# Nanobody substitutions against a MaoC-like domain

## Sequences and site

Target, a MaoC-like domain-containing protein from a Rhodospirillaceae bacterium (possibly one domain of it): MAILTADTPVGFELPPIARRFDVSMFAAGGMKTIHNDDEAARAEGLEGAVAVGPQVASLIFRLMSMCFGEGWIVGGRNAITFRRPVGVNDYCIARGVVRTKEPEGDGKLRLECEVWVETEKGEKAIVGTCSGLVDA

Starting nanobody: QVQLVESGGGLVQAGGSLRLSCAASGSISSIVAMGWYRQAPGKERELVAAIFGGGDDTYYADSVKGRFTISRDNAKNTVYLQMNSLKPEDTAVYYCAAKGLYDPDPYWGQGTQVTVSS

Predicted structure:
Amino acid sequence: MAILTADTPVGFELPPIARRFDVSMFAAGGMKTIHNDDEAARAEGLEGAVAVGPQVASLIFRLMSMCFGEGWIVGGRNAITFRRPVGVNDYCIARGVVRTKEPEGDGKLRLECEVWVETEKGEKAIVGTCSGLVDA
Amino acid sequence: QVQLVESGGGLVQAGGSLRLSCAASGSISSIVAMGWYRQAPGKERELVAAIFGGGDDTYYADSVKGRFTISRDNAKNTVYLQMNSLKPEDTAVYYCAAKGLYDPDPYWGQGTQVTVSS
Repeated sequence: MAILTADTPVGFELPPIARRFDVSMFAAGGMKTIHNDDEAARAEGLEGAVAVGPQVASLIFRLMSMCFGEGWIVGGRNAITFRRPVGVNDYCIARGVVRTKEPEGDGKLRLECEVWVETEKGEKAIVGTCSGLVDA
Repeated sequence: QVQLVESGGGLVQAGGSLRLSCAASGSISSIVAMGWYRQAPGKERELVAAIFGGGDDTYYADSVKGRFTISRDNAKNTVYLQMNSLKPEDTAVYYCAAKGLYDPDPYWGQGTQVTVSS
């Protein structure tokens, strides 16, 4: 069930989730795009095909669902920023840390987490905050 | 900017099956999660099932595991909830919800009634 509770301390490191985004995930019915074709991506100034941003961000949403369960889907909030593209076939890791715990009313606490997605090289592709609700 | 329309609800006998549909339209390219919630009379709204990314990750409430299956048809931007082995306690209004990457609050549909008679 949900990993985070009212007893979870500030500074708690979330269990990371890792994923590789291979090119087959970005097929577009035969159309060449910056997400499935290296030449199309290079025409736009990239080194090669890059993963679709919302698909990379879904890794954070999965992490939040695992951590908060129902308290993410009902009351979850996010404010994230894409810092750099993720290449197709790059290995990504979603990570986070609990930063604040605040009463929300109705017997709930809101836990705010710093969250990010990093590549194998440790470069952050996505950064920001997410929060969800737990029972007080 | 996202509209969700549920359909497929109705009256069914215990042990029966229903399939709910949730069609998404509008600014849907940034949706990262969709799910189904239900609310029975006098109870709080509760999560039933959720589907993430391109449809490869799913979540189910314990009360429906093994009986309900969530799936997504990306070409139609439609999420389905296949409900099998229905019980009277599954009676509720079922709501579709979506979470967008750039929107702090989820989008909700209008709901569809499911009634399971004994």

The site on the target combines helical residues, including Pro54, Phe61, Arg62, Glu70 and Ile73, with strand residues such as Arg19, Asn78 and Ile80. Numbering is sequential along each chain and follows no antibody scheme.

All structures and changes in binding are computed, and none is confirmed by measurement. Each mutant is compared with the template, the best design so far, which changes only where stated. The first template is the starting nanobody, for which no reliable binding pose is found.

## The three CDR loops

If S29Y, G53L and K99R, one in each CDR, are engineered into this binder, the target is predicted to find it an essentially unchanged partner. Neither design docks convincingly, so the comparison says little about these positions.

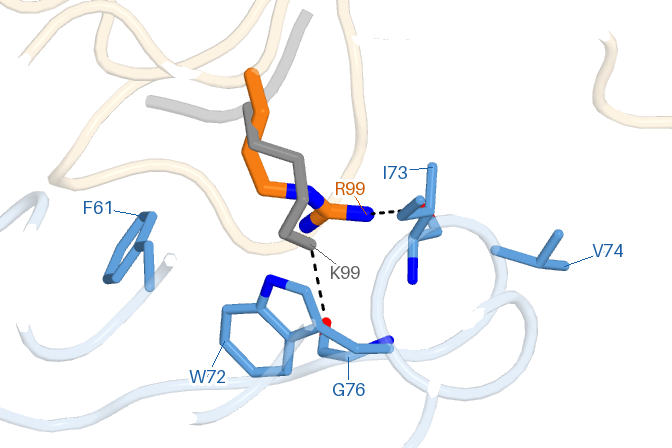
K99R near target Phe61, Trp72 and Ile73, with the old side chain in gray, the new one in orange and target residues in blue. Dashes in these pictures mark polar contacts in a single prediction; a bond that most other predictions lack is treated as absent in the text.

Applied to this binder, A33L in CDR1 is predicted to be highly beneficial for binding. A defined pose appears, with Leu33 against target Phe61. The longer hydrophobic side chain plausibly covers an aromatic surface that alanine cannot reach. This mutant becomes the template.

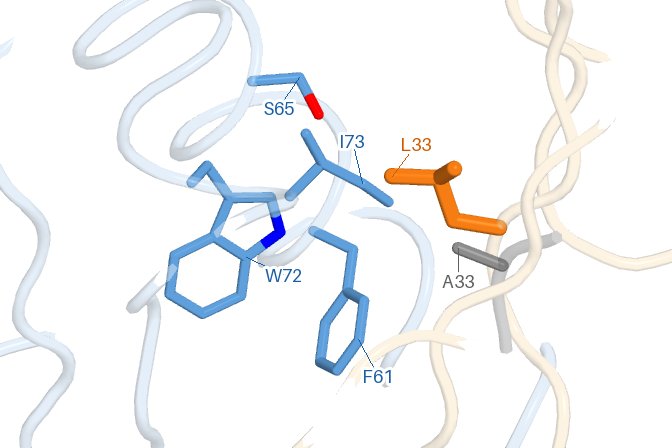
A33L with target Phe61, Ser65, Trp72 and Ile73.

D57P in CDR2 and G100R in CDR3 together make predicted binding much weaker, and the pose becomes uncertain. In the template, Asp57 lies against target Arg19 and Arg62 and forms a salt bridge with the latter, while Gly100 only grazes target Phe61 and Asn78. Losing the charge pair may matter, but the two effects cannot be separated.

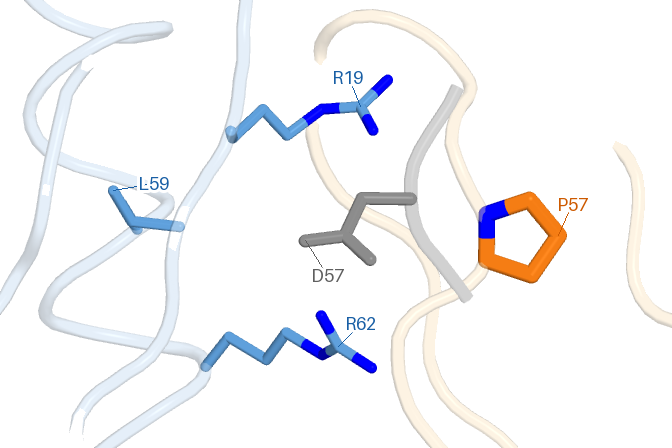
D57P, laid onto the template's pose, with target Arg19, Leu59 and Arg62.

## The CDR2 glycines and binder Leu101

With G53N engineered into CDR2, the target is expected to find the binder a much looser partner. Gly53 skims target Gln55 and Ser58, and asparagine makes similarly faint contact with Pro54 and Gln55. Elsewhere, binder Leu101 leaves target Phe61, and binder Ala97 and Pro106 leave Ile73. New framework contacts and a salt bridge from binder Asp105 to target Arg77 do not compensate. A side chain here seems to displace the binder from its hydrophobic contacts.

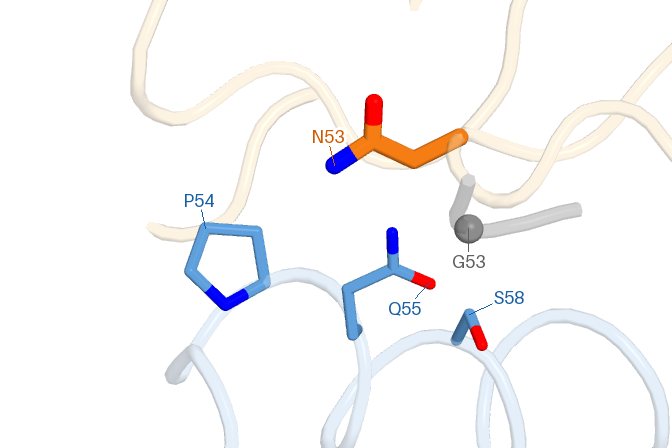
G53N with target Pro54, Gln55 and Ser58.

L101V in CDR3 is predicted to be detrimental to binding. Leucine rests on target Pro54, Ala57, Phe61 and Phe82. Valine keeps Pro54, Phe82 and the backbone hydrogen bond to Asn78, and adds Ile80, but loses Ala57 and Phe61. It is probably too short to span this hydrophobic patch. The bridge from binder Asp105 to target Arg77 appears again, and again accompanies a poorer design.

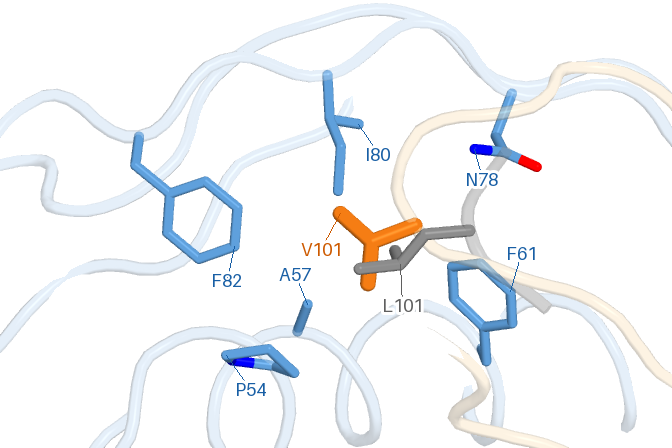
L101V with target Pro54, Ala57, Phe61, Ile80 and Phe82.

G54S in CDR2 leaves modelled binding about the same. Glycine scarcely reaches target Gln55, whereas serine hydrogen-bonds to it through both backbone and side chain. Such bonds may do little more than replace those made with water.

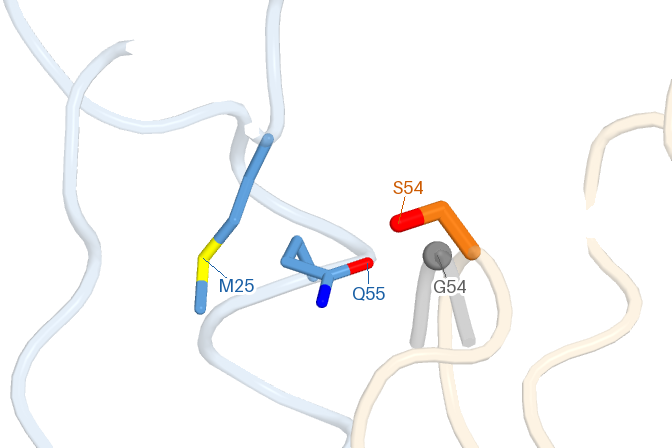
G54S with target Met25 and Gln55.

If V32A and L101R are both introduced, the target is predicted to find the binder a far looser partner. No dependable pose remains. Val32 in CDR1 normally sits on target Pro54, Ser58 and Phe61, beside the patch that binder Leu101 covers. The pair shrinks one hydrophobic side chain and gives the other a charge, and either change could be responsible.

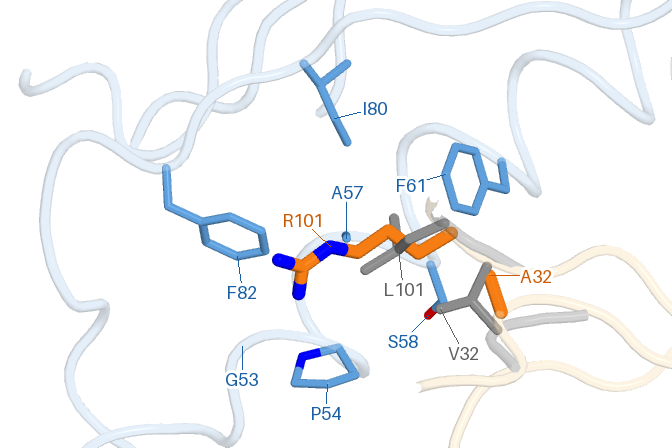
L101R and V32A with target Pro54, Ser58, Phe61 and Phe82.

Applied together, G53N and L101S are predicted to be severely detrimental, and the binder has no settled placement. G53N is already costly alone, so the effect of serine is unknown, although a small polar residue should cover target Phe61 and Phe82 poorly.

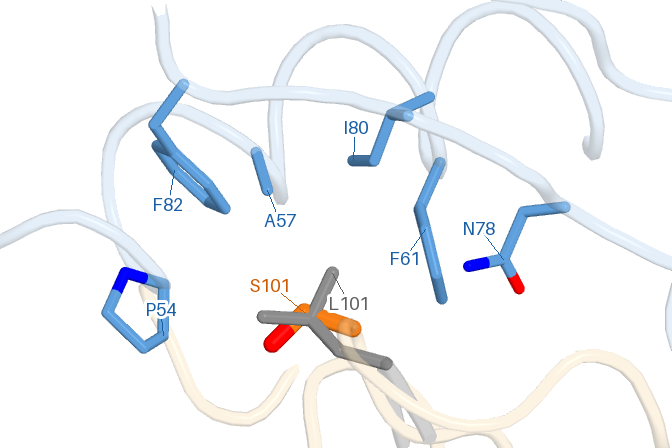
L101S with target Pro54, Ala57, Phe61 and Phe82.

## Residues around target Phe61 and Arg62

L33A with G100S makes computed binding much weaker, and the pose is lost. The reversion removes the leucine that lies on target Phe61, while serine adds a side chain where glycine had little contact. The result agrees with the earlier gain from Leu33, though G100S may contribute.

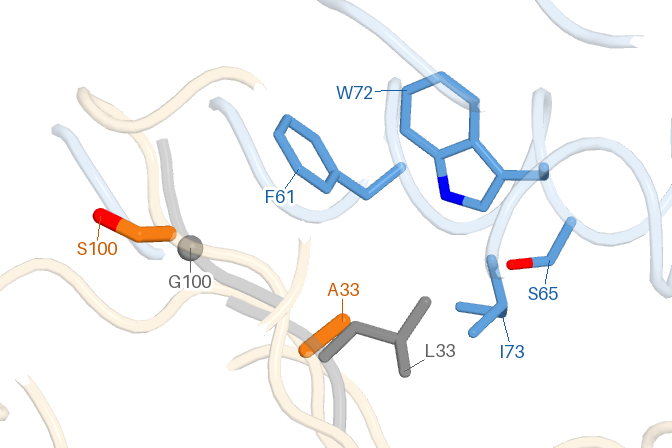
L33A and G100S with target Phe61, Ser65, Trp72 and Ile73.

Given F52S, D56W and P106W, the binder is expected to be a much looser partner for the target. It no longer docks reliably. In the template, Phe52 lies across target Phe61, Arg62 and Ser65, Asp56 pairs with target Arg19, and Pro106 rests on target Ile73. An aromatic surface, a salt bridge and a compact contact are all altered at once, so none can be singled out.

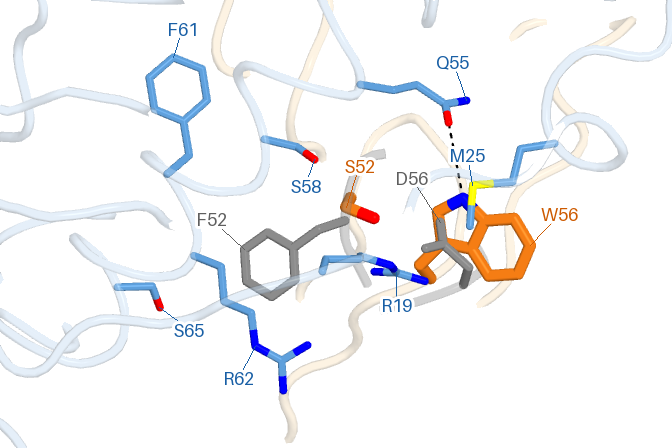
D56W and F52S with target Arg19, Phe61, Arg62 and Ser65.

The combination of L33I, Y59L and L101D is predicted to be strongly detrimental, and yields no credible pose. It reshapes one contact with target Phe61, replaces the tyrosine that touches target Met66, and puts a carboxylate where Leu101 meets hydrophobic residues. Burying that charge is a likely cost, but it is not tested alone.

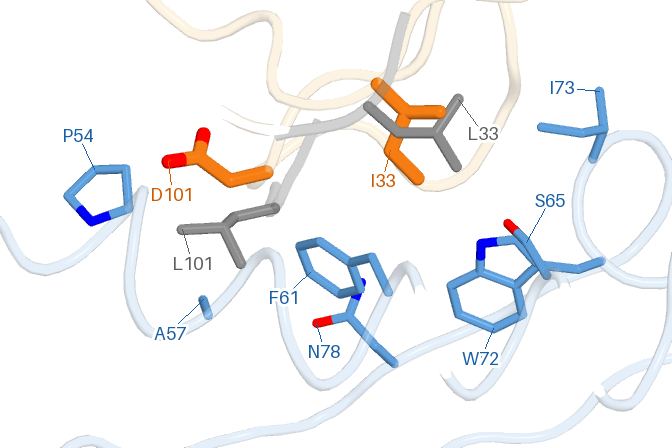
L101D and L33I with target Pro54, Ala57, Phe61 and Ile73.

D57P with Y59D makes predicted binding stronger. Pro57 stays against target Arg62 but gives up aspartate's salt bridge and its contact with Arg19. Binder Asp59 takes over the bridge to Arg62, in place of tyrosine's contact with target Met66. This handover may explain why proline is accepted here but not in the earlier mutant, which supplied no replacement acid and also carried G100R. Both substitutions enter the template.

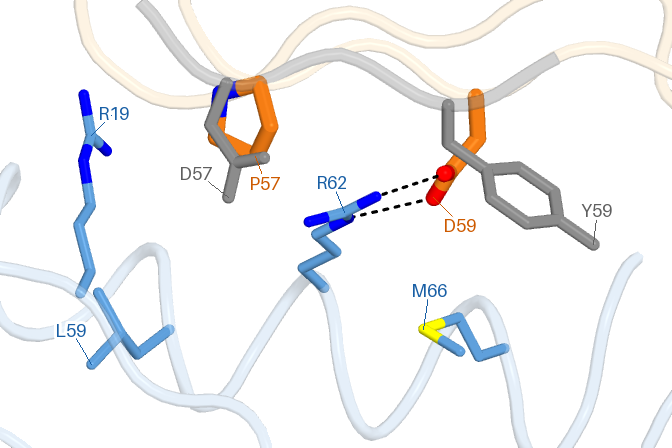
D57P and Y59D with target Arg19, Arg62 and Met66.

## CDR2 and the CDR3 backbone

If F52Y, G100R and D105T are engineered into the binder, the target is predicted to find it a tighter partner. Tyr52 keeps the ring on target Phe61 and Arg62 and now hydrogen-bonds to Ser65. Arg100 bonds through its backbone to target Asn78, which glycine only brushed, while binder Leu101 loses its own bond to Asn78 and trades target Pro54 for Ile80. Binder Lys99 gains a bond to the backbone of target Ile73, and framework Tyr37 reaches target Glu70. Binder position 105 makes no lasting contact before or after. The credit cannot be divided, and all three substitutions are carried forward.

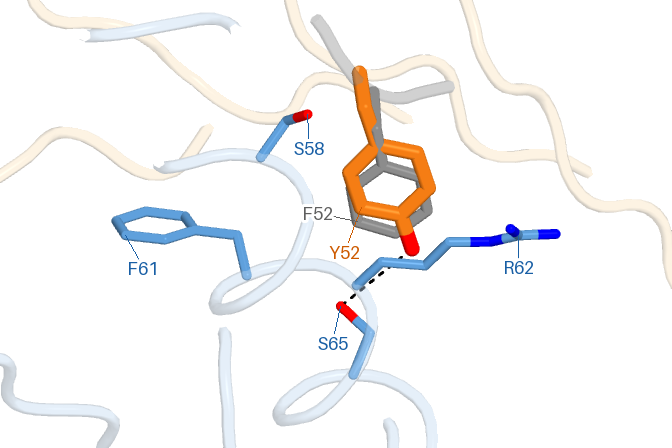
F52Y with target Ser58, Phe61, Arg62 and Ser65.

Applied to this template, G53T with K99R is predicted to be markedly detrimental. Thr53 presses on target Gln55, which glycine barely reached. Arg99 preserves lysine's hydrogen bonds to the backbone of target Trp72, Ile73 and Gly76, but no longer packs against Trp72. Binder Pro57 gains target Arg19, yet Tyr37 and Trp108 leave target Glu70, and Arg100 loses its bond to target Asn78. Either larger side chain could be shifting the binder.

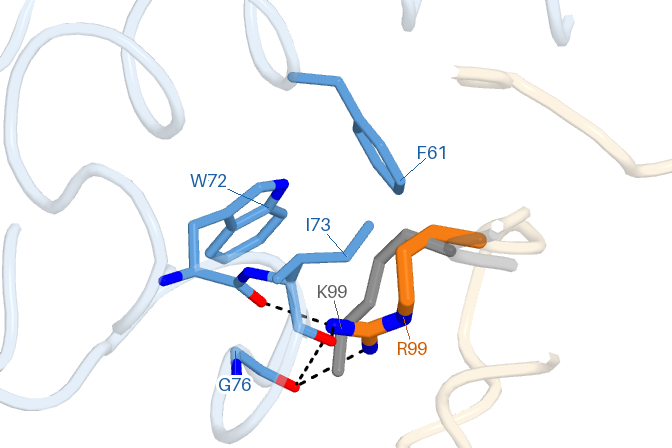
K99R with target Phe61, Trp72, Ile73 and Gly76.

V32A, P57D and K99R together make modelled binding much weaker. Ala32 still touches target Ser58 and Phe61, and Asp57 bridges to both target Arg19 and Arg62. Arg99, however, loses lysine's packing and hydrogen bond to target Ile73. Binder Ala97 also leaves Ile73, and framework Tyr37 and Arg45 leave target Glu70, while binder Asp56 and Leu101 gain contacts elsewhere. K99R is common to this mutant and the preceding one, which suggests, without proving, that the bulkier guanidinium group fits poorly here.

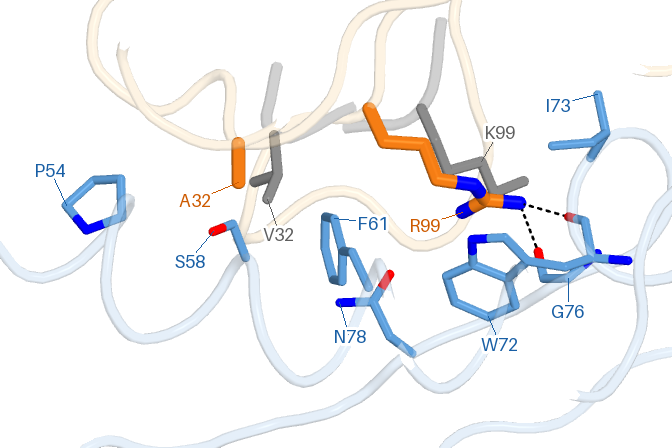
K99R and V32A with target Ser58, Phe61, Trp72, Ile73 and Gly76.

## The assembled interface

The best design carries A33L, F52Y, D57P, Y59D, G100R and D105T. It has a confidently modelled interface and is predicted to bind far better than the starting nanobody.

Its sequence is: QVQLVESGGGLVQAGGSLRLSCAASGSISSIVLMGWYRQAPGKERELVAAIYGGGDPTDYADSVKGRFTISRDNAKNTVYLQMNSLKPEDTAVYYCAAKRLYDPTPYWGQGTQVTVSS

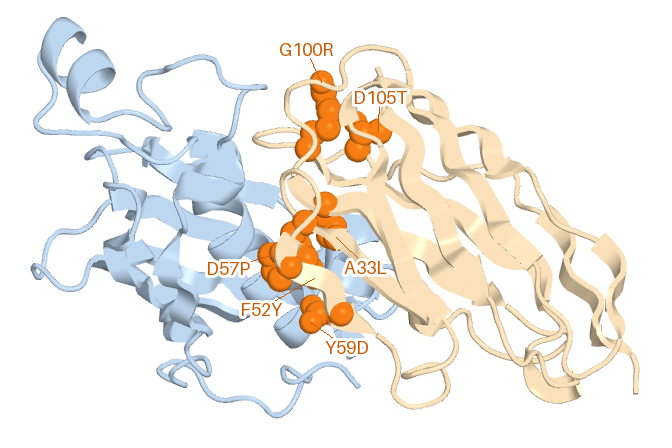
The whole final complex, with the target in pale blue, the binder in pale orange and side chains that differ from the start as orange spheres.

## What this target asks of a binder

The predictions favor hydrophobic cover around target Phe61, supplied by binder Val32, Tyr52, Leu101 and the chain of Lys99. Leucine is preferred to valine at binder position 101. Leucine at 33 gives the largest gain, although it is not among the steady contacts of the final model.

Around this core, the predictions favor acids at binder positions 56 and 59, facing target Arg19 and Arg62, and lysine at 99 to bond with the backbone of target Trp72, Ile73 and Gly76. The main chain of binder Arg100 and Tyr102 engages target Asn78. Binder Ala97, Pro106, Tyr37 and Trp108 cover target Ile73, and framework Arg45 pairs with target Glu70.

The predictions argue against replacing binder Gly53 and, less firmly, against arginine at 99, alanine at 32, polar or charged residues at 101, and leaving target Arg62 without an acidic partner. Added hydrogen bonds or salt bridges are no guarantee of a predicted gain, especially when packing on target Phe61 or Ile73 is lost.